# Design review: a minibinder against a DUF6876 protein

The binder covered a helical face of the DUF6876 domain-containing protein from Acaryochloris thomasi RCC1774, along with nearby strand and loop segments. This surface mixes aromatic and aliphatic side chains with polar and charged ones.

Target sequence: MKPKELEQRLRQFQPSPTRHRHFTGLLYTDGILYIIEKLEIEWLVLAIATHQKGTSITASKELQQFQCWKFHNGSTPVLFCYRDRLNTSPEFGRQVRATAFPLPELELFVVEGCLMLPSEYEGS

Starting binder, 77 residues: QEAAKGYSIEEDNPEYREEQMQFLIDAILEEIEERYERKGRDVDEDELREYVEKALKKFLDNGDYEALFAFIKVLAQ

Predicted starting complex, target first:
Amino acid sequence: MKPKELEQRLRQFQPSPTRHRHFTGLLYTDGILYIIEKLEIEWLVLAIATHQKGTSITASKELQQFQCWKFHNGSTPVLFCYRDRLNTSPEFGRQVRATAFPLPELELFVVEGCLMLPSEYEGS
Amino acid sequence: QEAAKGYSIEEDNPEYREEQMQFLIDAILEEIEERYERKGRDVDEDELREYVEKALKKFLDNGDYEALFAFIKVLAQ
Repeated sequence: MKPKELEQRLRQFQPSPTRHRHFTGLLYTDGILYIIEKLEIEWLVLAIATHQKGTSITASKELQQFQCWKFHNGSTPVLFCYRDRLNTSPEFGRQVRATAFPLPELELFVVEGCLMLPSEYEGS
Repeated sequence: QEAAKGYSIEEDNPEYREEQMQFLIDAILEEIEERYERKGRDVDEDELREYVEKALKKFLDNGDYEALFAFIKVLAQ
């Protein structure tokens, strides 16, 4: 599937009450299940889940309510966490290894312990 | 074009980092042990825990979640 077609497919997911449980305890939506099964990038879900137990997040009520995660697949792949969608300054981030990623970037939200696509978020 | 900006990725409290690590180790072990039980395999829990702990430290230090995930899949088959 081409990147533009994939991006279009991801935007077709809609808000839903359905929740799946990752073995790390992180909840996730049907859109994330699609990412895991079709794109075979569960390592990214694992990375985000690992950070949920870090002090930066566990000490912040704001981040526990909403996180915006952005993965950039450039020459130096980087994973950032932001407190909102404005994305002006990350709360933290780190370089990660990504040998094959089907998109130039990917934005995901964690909303009260549930990982989801932006198209699945009902927030104002 | 923009790789990274000034930010902190370090844990300020070693005790919280250790608790985070042990929680994740427990989650991984539970997943592997559940799969082994379904297959009727024996598990040396102490040996498995030590092995997983070493891998977690190695891969997390390097930001290599691809390798960490692949490691988990091999253990759980």

Every structure and binding outcome here was computed, and none was measured. Each mutant was made from and compared with the current lead, initially the starting binder.

## 1. Tyr65→Phe

Tyr65, in the binder's third helix, lay against target Trp43, Ala47 and Val96. Replacing it with phenylalanine left the ranking about level. The ring kept all three contacts, so the hydroxyl seemed dispensable in this pose.

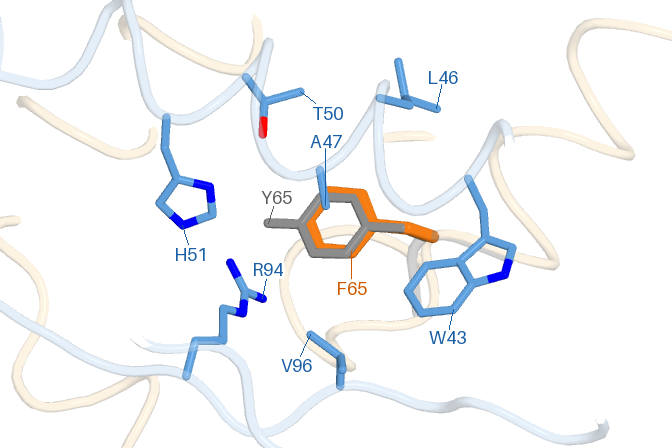
Tyr65→Phe, with the old side chain gray, the new one orange, and target residues including Trp43, Ala47 and Val96 blue. Each close-up shows one of several predicted models, with close polar atoms joined by dashes; a bond that most other predictions lack is treated as absent in the text.

## 2. Glu66→Ala

Next along that helix, Glu66 touched target Trp43, Ala98 and Thr99, hydrogen-bonding to the threonine's backbone and side chain. With alanine, computed binding went down. Only the Trp43 contact survived, and the methyl group probably offered too little in exchange for the lost bonds.

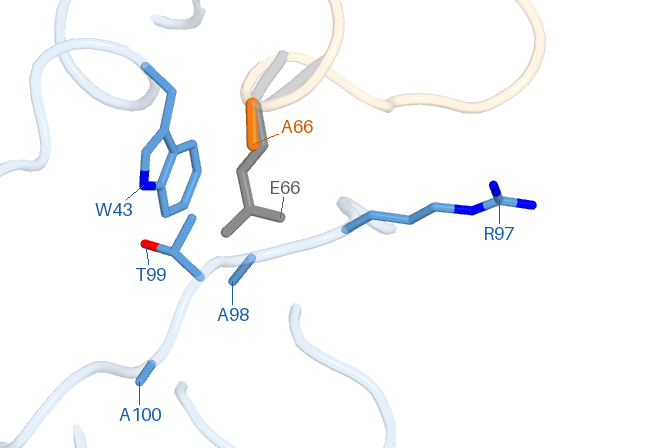
Glu66→Ala beside target Trp43, Ala98 and Thr99.

## 3. Ala4→Leu and Phe69→Asp

Binder loop residue Ala4 had no lasting contact, while Phe69 in helix 3 rested on target Glu42, Trp43 and Leu46. The mutant ranked far lower and could not be placed reliably on the target. A carboxylate facing hydrophobic residues and a glutamate was the likelier cause, though neither edit was tested alone.

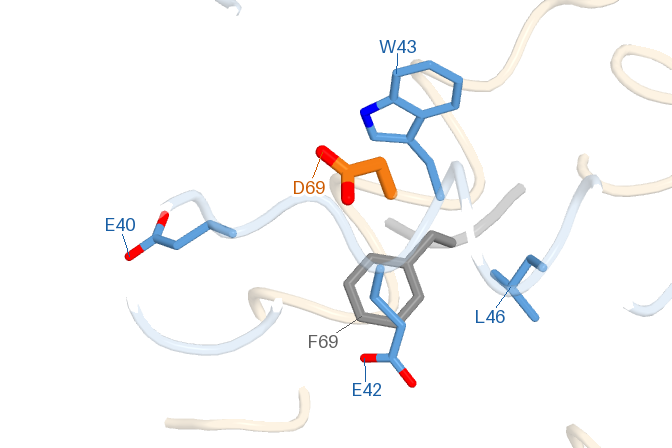
Phe69→Asp with target Glu42, Trp43 and Leu46.

## 4. Glu11→Gly and Leu60→Ile

In the binder, loop residue Glu11 had no regular partner, and Leu60 in helix 2 hydrogen-bonded through its backbone to target Arg94. Computed binding hardly moved. Gly11 stayed free and Ile60 kept the bond, as might be expected of a main-chain interaction.

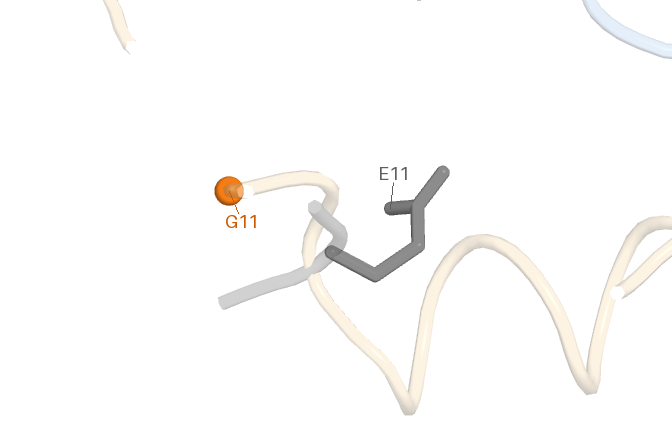
Glu11→Gly, with the old binder laid onto the new pose and no target residue near enough to draw.

## 5. Glu66→Asn

Asparagine replaced the binder glutamate that bonded to target Thr99. The modelled interface deteriorated sharply. Asn66 touched target Trp43 and Thr99 without the hydrogen bonds, and binder Phe69 lost contact with Trp43. That additional loss may explain why asparagine fared worse than alanine.

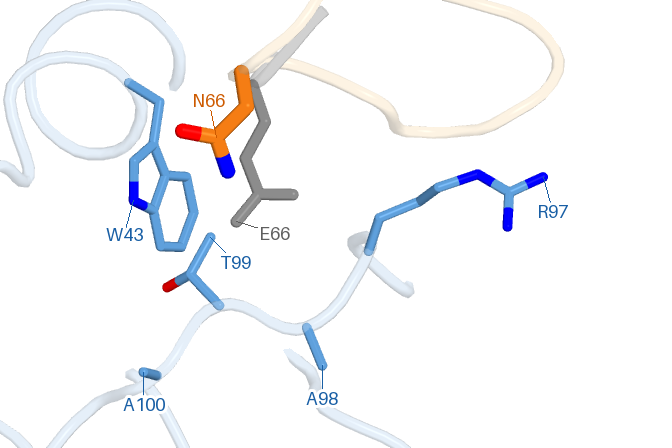
Glu66→Asn near target Trp43 and Thr99.

## 6. Ala4→Gln

Binder Ala4, which did not consistently reach the target, became glutamine. The ranking was essentially unchanged. Gln4 found no partner either, suggesting that this position lay outside the interface.

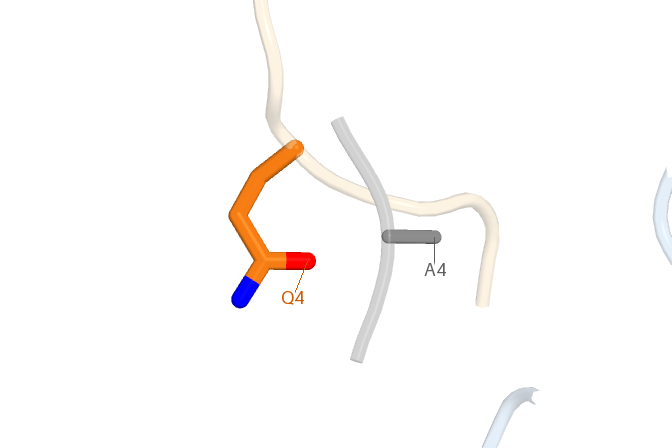
Ala4→Gln, with the old binder superposed on the new pose and no target residue in range.

## 7. Leu24→Met and Glu31→Gln

In binder helix 1, Leu24 touched target Thr50 and Glu31 had no stable contact. This mutant ranked about the same, leaving the starting binder as the current lead. Met24 reached target Thr24 and Leu46 as well as Thr50, and Gln31 met target Phe23, but the added contacts brought no predicted benefit.

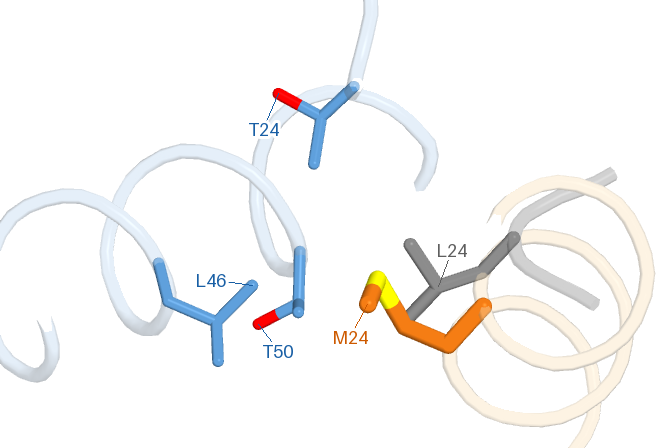
Leu24→Met among target Thr24, Leu46 and Thr50.

## 8. Tyr7→Asn

Tyr7, in the binder's N-terminal loop, leaned on target Pro90. With asparagine there, the modelled interface improved, and the mutant became the current lead. Asn7 itself made no persistent contact, but the pose shifted: binder Asp12 met target Phe92, binder Asn13 hydrogen-bonded to target Arg94, and binder Pro14 met target His51. Removing the tyrosine may have freed the loop to settle more favorably.

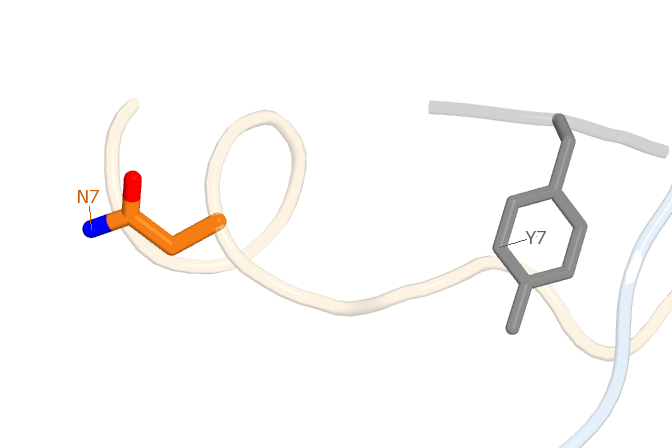
Tyr7→Asn, with the old binder overlaid on the new pose and no target residue close enough to show.

## 9. Asp61→Gln and Glu66→Trp

Asp61 in binder helix 2 bonded through its backbone to target Arg94, while binder Glu66 still held target Thr99. Computed binding went up, and both edits joined Asn7 in the current lead. Gln61 kept the backbone bond. Trp66 gave up the Thr99 bonds and lay against target Trp43 and Arg97, while binder Phe69 lost target Leu46. An indole suits aromatic and arginine neighbours, but this mutant alone could not apportion the credit.

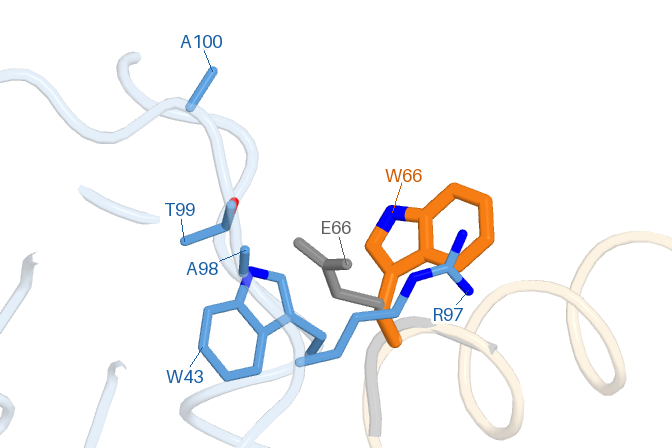
Glu66→Trp with target Trp43, Arg97 and Thr99.

## 10. Pro14→Thr and Phe69→His

Binder Pro14 touched target His51 and Arg94, and binder Phe69 touched target Glu42 and Trp43. The pair of edits made little difference to the ranking and was not kept. His69 retained both partners and Thr14 only His51, while the loop lost further contacts with target Gly93 and Arg94. Histidine's ring may have stood in for phenylalanine's, but the contacts did not explain why the loop losses were tolerated.

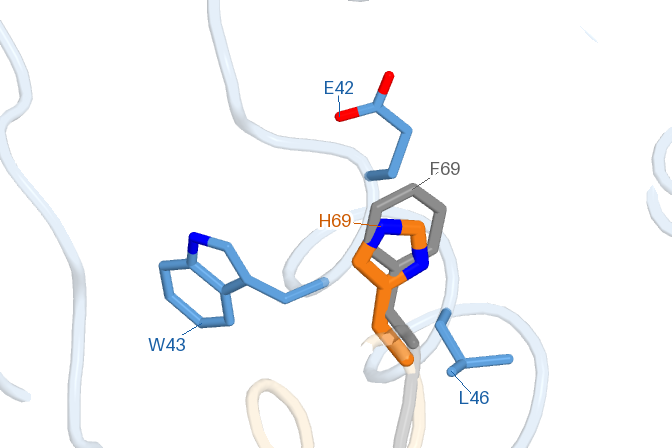
Phe69→His beside target Glu42, Trp43 and Leu46.

## 11. Tyr65→Phe

In the current lead, binder Tyr65 touched target Trp43, Ala47, His51 and Val96 and hydrogen-bonded to Arg94. The phenylalanine mutant ranked lower. Its ring kept only Ala47 and His51, and binder Ile9, Asp12 and Pro14 lost contacts with target Gly93 or Arg94. The hydroxyl, dispensable in the starting pose, now appeared to help organize the strand's contacts with the loop.

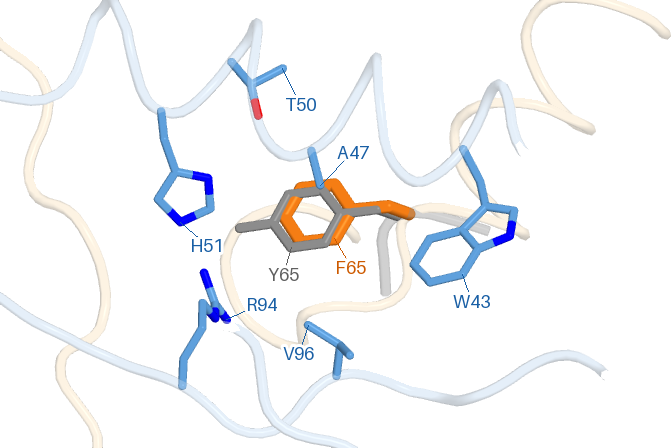
Tyr65→Phe amid target Trp43, Ala47, His51 and Arg94.

## 12. Glu10→Arg and Tyr16→Glu

In the binder loop, Glu10 had no fixed partner, while Tyr16 covered target Thr50, Lys53 and Gly54 and bonded to the Thr50 backbone. Computed binding went down steeply. In a shifted pose, Arg10 reached target Ser56 and Phe92, and Glu16 engaged target Gly54, Thr55 and Ser56. Binder Asp12 and Asn13 lost their hold on the target strand, a cost the new bonds apparently could not cover.

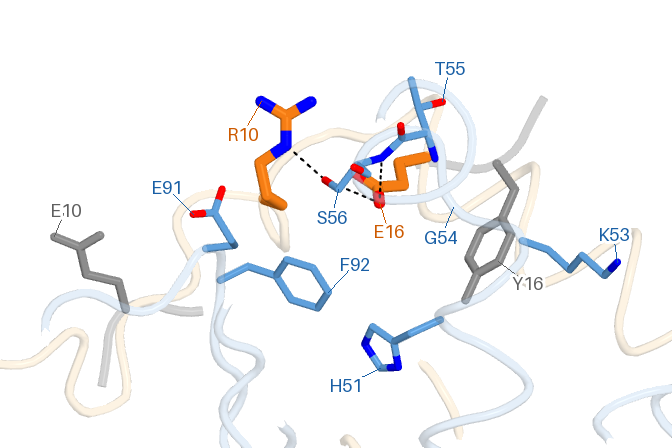
Tyr16→Glu and Glu10→Arg near target Gly54, Thr55, Ser56 and Phe92.

## 13. Tyr16→Glu and Trp66→Glu

Glutamates replaced binder Tyr16, which lay over target Thr50, Lys53 and Gly54, and binder Trp66, which adjoined target Trp43 and Arg97. The modelled interface deteriorated. Glu16 bonded to target Ser56 and Glu66 to target Thr99, but the pose moved and binder Asp12 and Asn13 again lost their strand contacts. Losing either ring could have contributed.

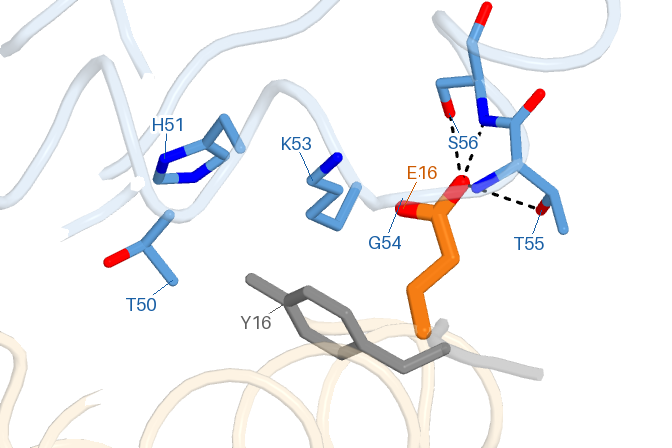
Tyr16→Glu with target Thr50, Lys53, Gly54 and Ser56.

## 14. Glu11→Asp and Glu15→Gln

Binder Glu11 had no lasting contact, whereas the backbone of nearby Glu15 hydrogen-bonded to target Thr55. The mutant ranked much lower. Neither new residue held the target, and binder Ile9 and Asp12 lost contacts along the strand. These conservative edits may have changed the loop's preferred shape, though their effects were not separated.

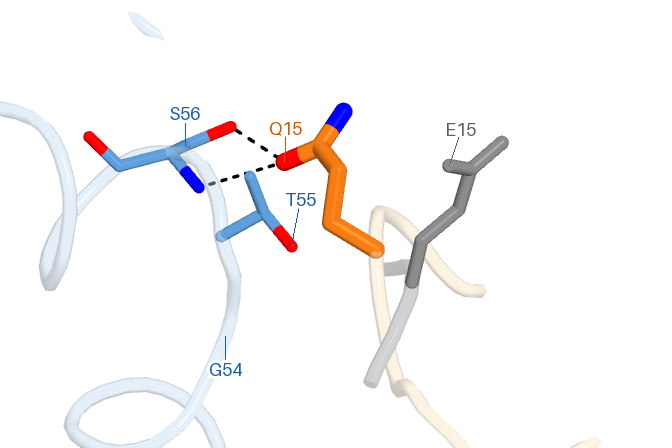
Glu15→Gln near target Gly54, Thr55 and Ser56.

## 15. Tyr16→Glu

Here the only edit was to binder Tyr16, the ring over target Thr50, Lys53 and Gly54. Computed binding went down. Glu16 touched Gly54 and bonded to target Thr55 and Ser56, while binder Asp12 and Asn13 lost their strand contacts, as in every Glu16 mutant. The tyrosine probably helped keep the loop in register.

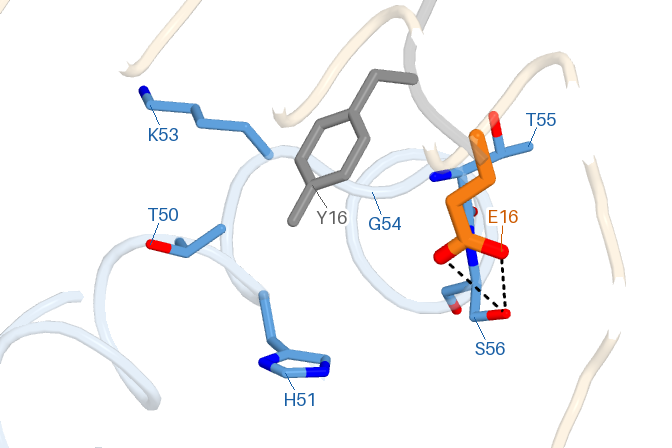
Tyr16→Glu alongside target Thr50, Gly54, Thr55 and Ser56.

## 16. Trp66→Glu

Binder Trp66, lying against target Trp43 and Arg97, reverted to glutamate while Gln61 remained. A large deterioration of the modelled interface followed. The bonds to target Thr99 returned, but the pose shifted and the binder loop lost contacts with target His51, Gly93 and Arg94. This isolated the value of Trp66, which may have steadied the whole pose. The contacts did not explain why mutant 13, carrying this edit and another, suffered less.

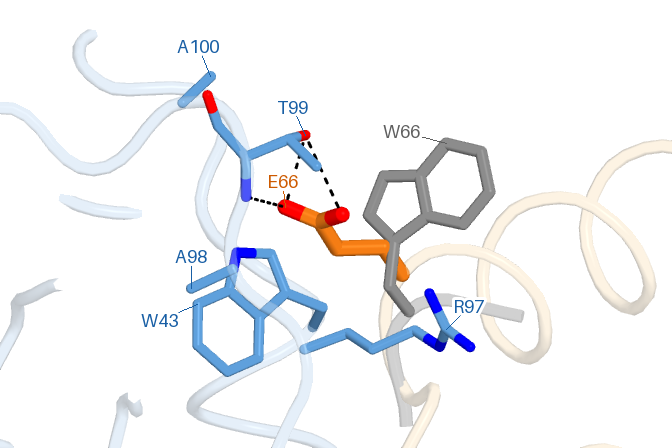
Trp66→Glu beside target Trp43, Arg97 and Thr99.

## The final design and what the target wants

The best design was mutant 9, carrying Tyr7→Asn, Asp61→Gln and Glu66→Trp. It ranked far higher than the start, with a confidently predicted interface.

Final sequence: QEAAKGNSIEEDNPEYREEQMQFLIDAILEEIEERYERKGRDVDEDELREYVEKALKKFLQNGDYWALFAFIKVLAQ

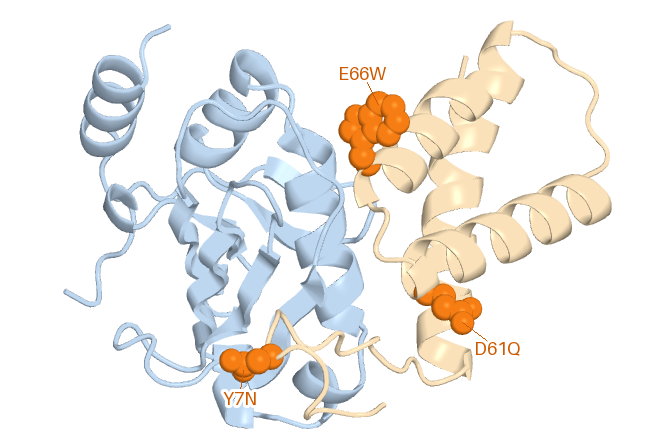
The final complex, with the target pale blue, the binder pale orange and side chains that differ from the start as orange spheres.

The predictions favored aromatic binder residues around target Trp43: tyrosine at 65, whose hydroxyl could reach target Arg94, tryptophan at 66, and a ring at 69, where histidine was tolerated in a double mutant. Around these, binder Asp64 formed a salt bridge with target Arg97, and binder Leu68 and Ile72 covered target Leu46 and Phe23, though those binder positions were never varied.

They also favored a binder loop seated along target Phe92 to Arg94 and Thr50 to Thr55, with asparagine rather than tyrosine at binder position 7, tyrosine at 16, and the backbone bonds of Glu15 intact. They argued against glutamate at 16, against alanine, asparagine or a return to glutamate at 66, and, from paired edits only, against aspartate at 69 and Asp11 with Gln15. New hydrogen bonds did not raise computed binding when the loop lost its hold on the strand.